User: The target is the Cupin 2 conserved barrel domain-containing protein from the Parcubacteria group.

Target sequence: MESKEQKIEELKQKGYDPVYVWDAEPNEEDPDHTHPFDTHLIILGGEIEIRMENKSIILQSGNVIDILREKVHYGKAGIQGCRYIVAEKH

Starting antibody Fv: VH: EVQLVQSGAEVKKPGSSVKVSCKASGYTVNYGYIHWVRQAPGQSLEWIGYIKKFKGETDYNQKFKNRATLTVDNPTNTAYMELSSLRSEDTAFYYCVNVYKPFQYWGQGTLVTVSS VL: DIQLTQSPSTLSASVGDRVTITCRASESINEELNNFLTWFQQKPGKAPKLLMYADFQLASGVPSRFSGSGSGTEFTLTISSLQPDDFATYYCQQSSRTSLSFGQGTKVEVK

Predicted structure:
């Protein structure tokens, strides 16, 4: 399996900057919002609900999602939190 | 891009109050944390407290807990810090700081001078 | 509350020097808690300017002569070849979503 460091380097080579890891706390909630950049998320552990276009999906370890710029989205980490890579393409 | 623009300098008498505003623009305002810090002339930075923009949850440095009040007005994307019972020791630059994940965006600072 | 102690408090240096500033934390800064140790530059009359963020990645527009390193309780900021624009005061900071802690600052001044 590809290591965290290898995934980060791969994303930087694809033009993502910044690329960082975030540890969402249990039940951490981000209300509906947008970004002026594309976001690529890779879940490393725990789970997070992402709601977009009135559809919710639960993401777990190994799952990946792309959130395009100006897309309204909501996030809520599960009861054990969620650790994930965030990669931004500006 | 996130920008934080603070209200102008203030001169206050001891015992009065001051309310500093911090208007934010950009994508992080509605779900970030707004912290307030101050810096007395020639001194280090001192944390006052934060307000979580989404829910209005606050926490304060114990030093300021009974004198500082942090609020937000979401329709105008403006955060406020009010400091009461002012003393000469409160003379400082006051900064708002928008914290989102590992990022920080700083306002330009507001000089508050407390003198008789 | 994490206490941050910088050394030295003042540093005299010349253009071209390698400058190293140390920050010690009273307790370990653990990456798993989104606690970050980072560095700021401040010039008189101006707000502090962020030099780097998570894992010592340089903030936008910060020259590559700046670098950060360290883990646990001991961290360093290095300027590989001091430039005239680098004479300033430098602060280490521990940040999390719910707290900001600052070192007392290190003034880098002309020798």

Expert: All structures and outcomes here are computed predictions, and none is a laboratory measurement.

User: With each chain numbered sequentially, what does heavy N30Y/light N34T do?

Expert: It is predicted to weaken binding greatly. Light Asn34 originally rests against target Trp22 and Asp23 and hydrogen-bonds to the Asp23 backbone, while heavy Asn30 only grazes the target. Threonine may be unable to reproduce that bond, but the variant has no reliable pose to inspect.

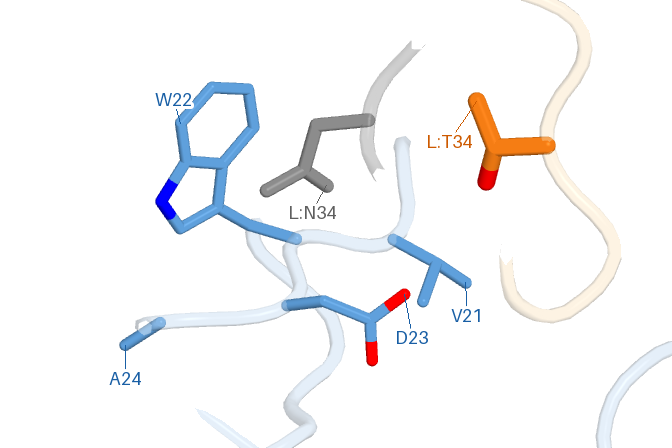
Light N34T overlaid on the earlier pose near target Trp22 and Asp23, with the old side chain gray, the new one orange and the target's residues blue. Each close-up shows one of several predicted models, with close polar atoms joined by dashes; the text counts only contacts that most of the models share.

User: What about heavy N30H/light N34Y?

Expert: Predicted affinity decreases sharply, and the binding geometry is uncertain. A bulky tyrosine may fit poorly where the small amide of light Asn34 meets the target backbone, although the heavy substitution could also contribute.

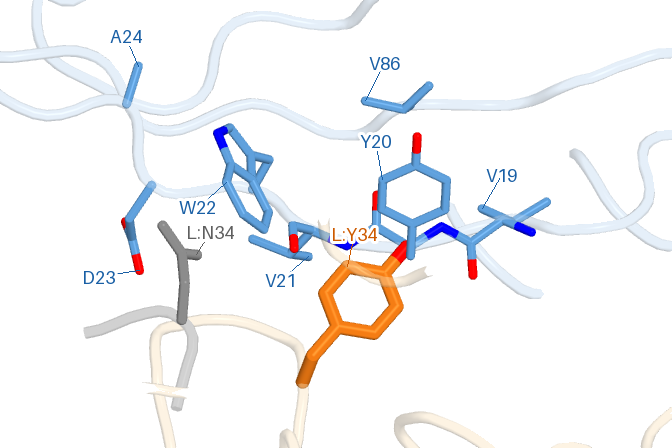
Light N34Y overlaid on the earlier pose near target Val21, Trp22 and Asp23.

User: How does heavy Y31F/Y100N fare?

Expert: It is a much poorer predicted binder. In the starting design, heavy Tyr31 lies against target Pro31 and His33 and hydrogen-bonds to His35, while heavy Tyr100 brushes both histidines. The substitutions remove a hydroxyl and an aromatic ring, respectively. Either loss could matter, and the new contacts cannot be assigned with confidence.

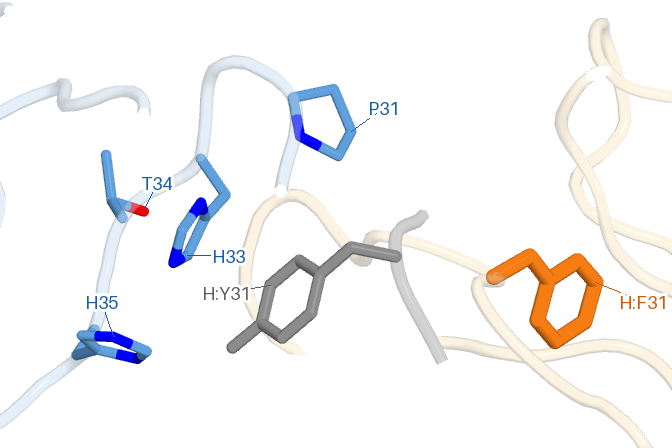
Heavy Y31F overlaid on the earlier pose near target Pro31, His33 and His35.

User: And heavy K101R/P102M?

Expert: Predicted binding is reduced. Like the lysine it replaces, heavy Arg101 contacts target Tyr20 and Trp22 and hydrogen-bonds to Tyr84, and it also reaches Val86. Heavy Met102, however, touches only target Tyr20, whereas proline also meets Trp22. Elsewhere, heavy Phe103 gains target Glu88 and heavy Tyr27 loses target Phe37. The compact proline ring may suit this aromatic surface better than a flexible methionine.

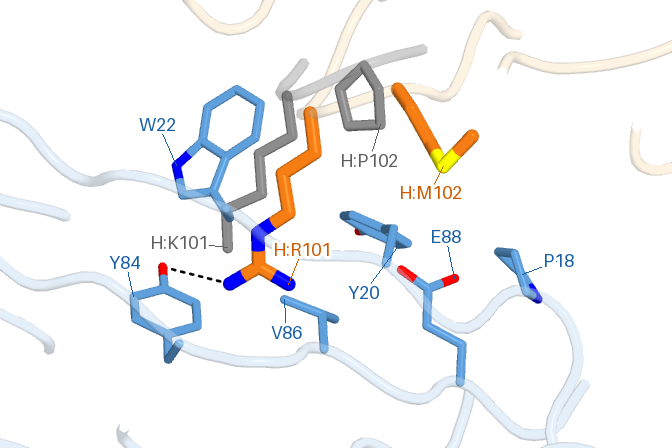
Heavy K101R/P102M beside target Tyr20, Trp22, Tyr84 and Val86.

User: What happens with heavy Y31N/F103N?

Expert: This variant is expected to be a far weaker binder. It gives up two rings, those of heavy Tyr31 against target Pro31 and His33 and of heavy Phe103 against target Pro18 and Tyr20. Small, polar asparagines probably cannot cover those surfaces, though no dependable arrangement of the complex emerges.

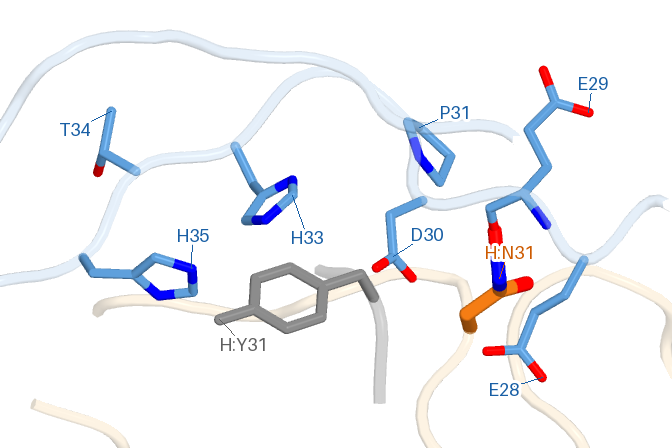
Heavy Y31N beside target Pro31, His33 and His35.

User: What is the effect of heavy Y27T/Y31R?

Expert: Predicted affinity decreases. Heavy Tyr27 originally spans target His35, Pro36 and Phe37, next to the patch covered by heavy Tyr31. Threonine is much shorter and arginine is flexible and charged, so both may match this ring-rich loop less well. Where they would sit is unresolved.

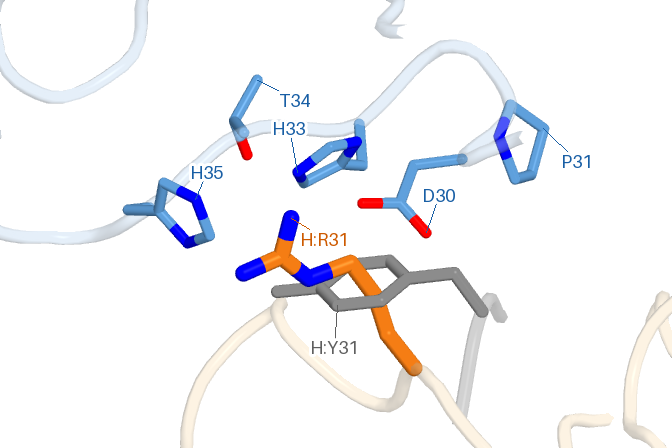
Heavy Y31R overlaid on the earlier pose near target Asp30, Pro31, His33 and His35.

User: How about heavy Y27K/light Y53H?

Expert: The pair is predicted to weaken binding severely. Lysine replaces the heavy Tyr27 ring beside target Pro36 and Phe37, and histidine replaces light Tyr53, a framework residue touching target Pro18. Poorer nonpolar packing is a plausible cause, but the antibody cannot be placed reliably enough to tell.

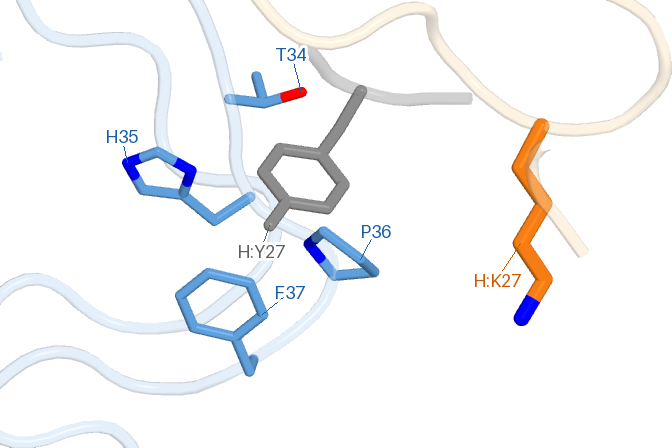
Heavy Y27K overlaid on the earlier pose near target His35, Pro36 and Phe37.

User: What does light N34K/Q57P do?

Expert: Predicted binding is greatly reduced, with no trustworthy pose. Both original amides hydrogen-bond to the target backbone, light Asn34 at Asp23 and light Gln57 at Val19. Proline has no side-chain group for such a bond, and lysine differs in reach and charge, so both attachments may be lost.

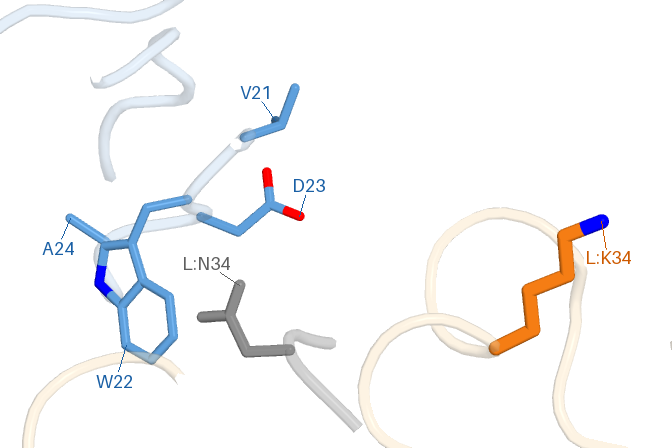
Light N34K overlaid on the earlier pose near target Trp22 and Asp23.

User: And heavy Y100S/K101W?

Expert: This is a far poorer predicted binder. The slender heavy Lys101 runs along target Tyr20 and Trp22 and donates a hydrogen bond to Tyr84. Tryptophan may be too broad for that role, while serine may forfeit the glancing contact of heavy Tyr100 with target His33 and His35. The variant's own contacts remain uncertain.

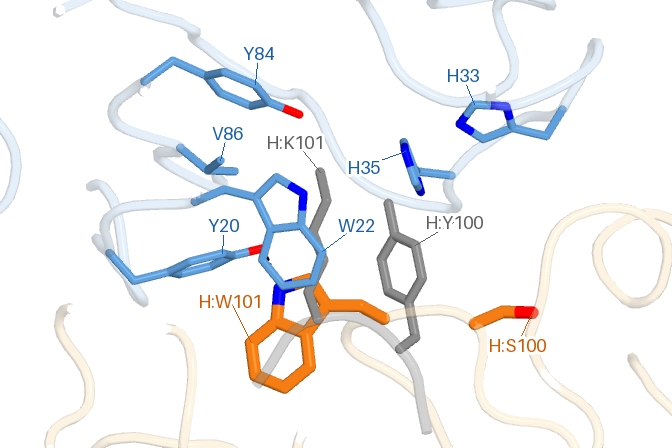
Heavy Y100S/K101W beside target Tyr20, Trp22, His33, His35 and Tyr84.

User: How does heavy K101V/light Q57E compare?

Expert: Predicted affinity decreases steeply, so the starting sequence is still the best design so far. Valine cannot supply the bond from heavy Lys101 to target Tyr84, and glutamate lacks the amide donor that light Gln57 may offer the target Val19 backbone. Without a credible pose, these are only possible explanations.

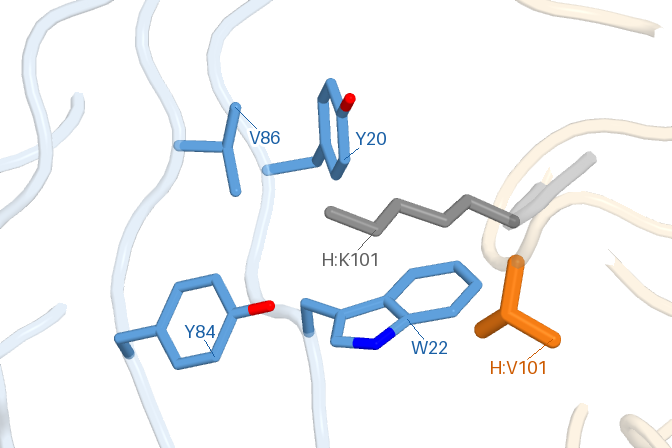
Heavy K101V beside target Tyr20, Trp22 and Tyr84.

User: What happens with heavy N30P/K101R?

Expert: Predicted binding is improved, and this becomes the best design so far. Where heavy Asn30 only skims target Pro31 and Asp32, proline settles against Pro31 and His33. Heavy Arg101 keeps lysine's contacts with target Tyr20, Trp22 and Tyr84 and adds a hydrogen bond to Tyr20. Heavy Tyr31 also gains a hydrogen bond to target His33.

Proline may steady its loop while adding nonpolar surface, and arginine offers more donors on a similarly long chain. Neither earns sole credit, especially since K101R is also present in the poorer predicted binder carrying heavy P102M. Both substitutions carry forward.

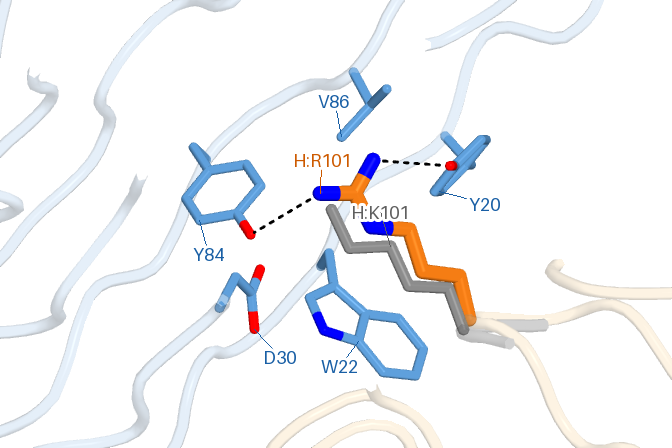
Heavy K101R beside target Tyr20, Trp22 and Tyr84.

User: On that background, what does heavy F103L/light T98A do?

Expert: It is expected to be a much weaker binder. Heavy Phe103 sits against target Pro18 and Tyr20, but leucine makes no lasting contact, and neighbouring heavy Pro102 loses target Trp22. Light position 98 has no consistent target contact before or after, which points toward the missing ring without excluding an indirect effect.

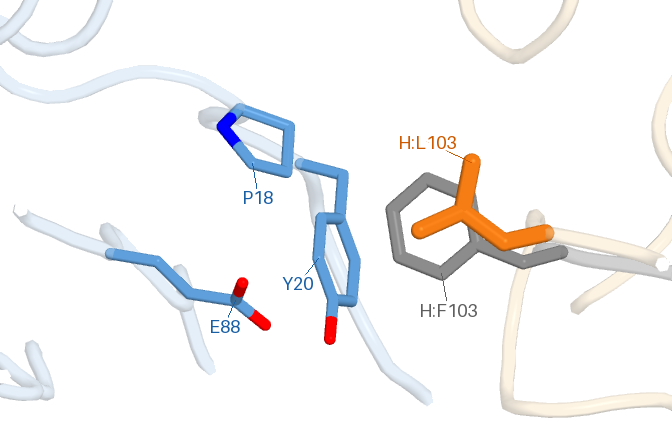
Heavy F103L beside target Pro18, Tyr20 and Glu88.

User: What about heavy Y27P/light F36M?

Expert: These substitutions are predicted to weaken binding greatly. In the best design so far, heavy Tyr27 hydrogen-bonds to target His35 as well as covering His35, Pro36 and Phe37, while light Phe36 only brushes target Val21 and Trp22. Proline probably cannot replace the tyrosine's reach or hydroxyl, though the resulting complex is poorly defined.

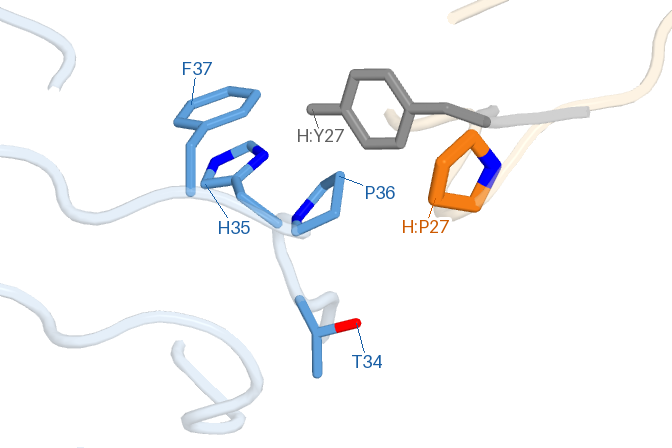
Heavy Y27P overlaid on the earlier pose near target His35, Pro36 and Phe37.

User: How does heavy F103L/light E32T fare?

Expert: Predicted affinity decreases sharply, and the antibody shifts on the target. Heavy Leu103 loses phenylalanine's contacts with target Pro18 and Tyr20 and merely grazes Phe37 and Glu88. Light Thr32 loses glutamate's faint contacts with target Asp23 and Arg83.

Although heavy Tyr100 now presses against target His35, heavy Tyr27 loses target Phe37, heavy Tyr31 its bond to target His33, and heavy Pro102 its contact with target Trp22. Two large setbacks with different partner substitutions suggest that leucine is a poor stand-in for this ring.

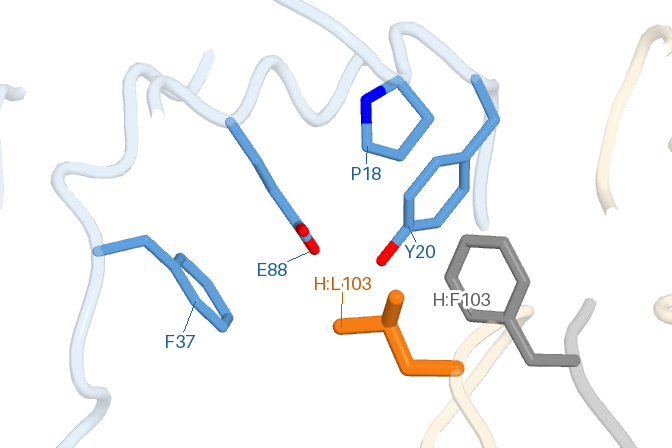
Heavy F103L with target Pro18, Tyr20, Phe37 and Glu88.

User: And heavy P30L/Y33W?

Expert: Predicted binding is much reduced, and the docking is uncertain. Leucine may disturb the fit of heavy Pro30 against target Pro31 and His33. Heavy Tyr33 has no persistent target contact, but enlarging it could reshape the same antibody loop, so the cause is ambiguous.

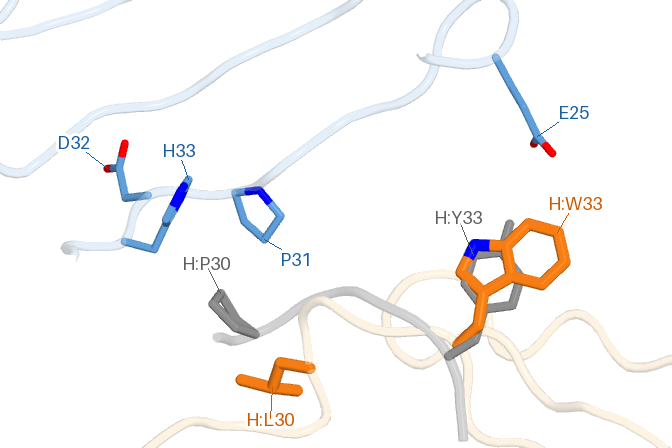
Heavy P30L/Y33W overlaid on the earlier pose near target Glu25, Pro31 and His33.

User: What is the effect of heavy F54Y/light L100W?

Expert: Predicted affinity increases, and both substitutions join the best design so far. Heavy Tyr54 lies against target Glu29 and Pro31 just as phenylalanine does. Light position 100 makes no regular target contact with either side chain, and light Arg97 loses its packing against target Trp22. These contacts do not explain the gain.

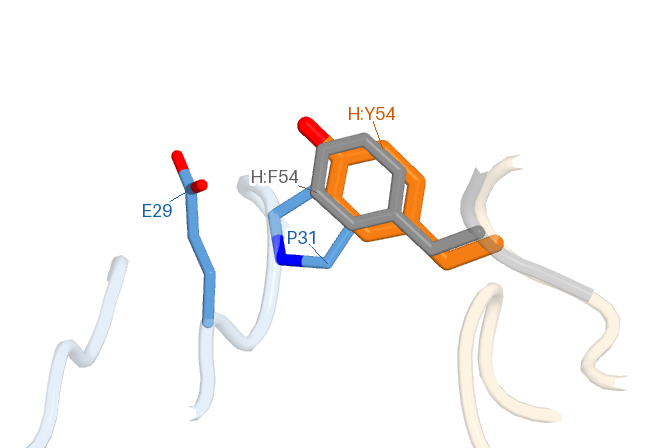
Heavy F54Y beside target Glu29 and Pro31.

User: What does light E31Y/L33V do to that design?

Expert: The result is a much poorer predicted binder, so neither substitution is kept. Beforehand, light Glu31 lightly touches target Asp23, and the backbone of light Leu33 hydrogen-bonds to that residue. A bulky tyrosine or a valine branching close to the backbone might distort this loop, but there is no convincing pose to confirm it.

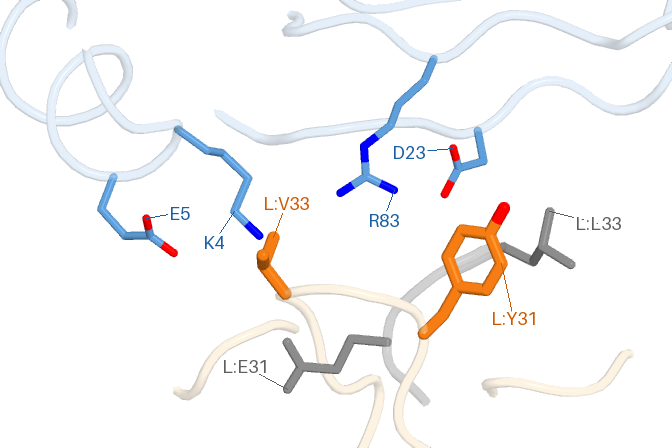
Light E31Y/L33V overlaid on the earlier pose near target Lys4, Glu5, Asp23 and Arg83.

User: Which design is best overall?

Expert: The one carrying heavy N30P/F54Y/K101R and light L100W. It is expected to be a far stronger binder than the starting design, and its interface is modelled with confidence.

Final sequence: VH: EVQLVQSGAEVKKPGSSVKVSCKASGYTVPYGYIHWVRQAPGQSLEWIGYIKKYKGETDYNQKFKNRATLTVDNPTNTAYMELSSLRSEDTAFYYCVNVYRPFQYWGQGTLVTVSS VL: DIQLTQSPSTLSASVGDRVTITCRASESINEELNNFLTWFQQKPGKAPKLLMYADFQLASGVPSRFSGSGSGTEFTLTISSLQPDDFATYYCQQSSRTSWSFGQGTKVEVK

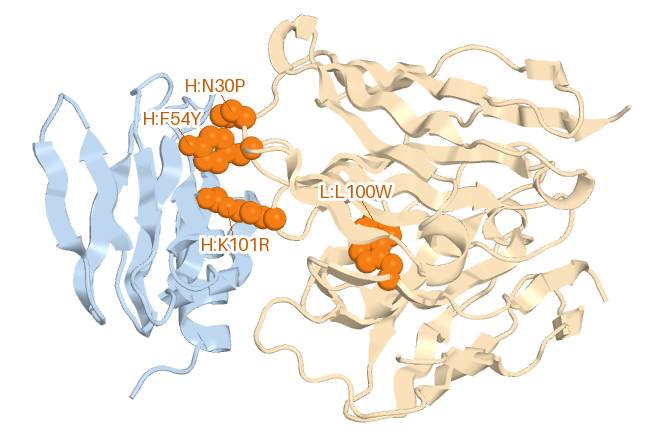
The whole final complex, with the target pale blue, the antibody pale orange and the side chains that differ from the start as orange spheres.

User: What does this target want from a binder?

Expert: The predictions favor covering two ring-rich patches. Target Pro18, Tyr20 and Trp22 are met by heavy Arg101, Pro102 and Phe103, which supply a long hydrogen-bond donor, a compact ring and an aromatic face. The target loop from Pro31 to Phe37 is met by tyrosines at heavy 27 and 31, which both pack and hydrogen-bond, and by proline at heavy 30. The aromatic heavy Tyr54 adds contact with target Glu29 and Pro31.

Around those patches, the favored design keeps polar attachments. The amides of light Asn34 and Gln57 bond to the target backbone at Asp23 and Val19, light Gln57 also reaches target Lys12, and the light Leu33 backbone bonds to target Asp23. Positive side chains form salt bridges, heavy Lys55 with target Glu29 and light Arg97 with target Glu25. Light Trp100 belongs to this design without an evident interface role.

The predictions disfavor variants that replace the tyrosines at heavy 27 or 31, remove the rings at heavy 102 or 103, put valine or tryptophan at heavy 101, or exchange the amides at light 34 or 57. Because every substitution comes paired with another, these preferences for individual positions remain inferences.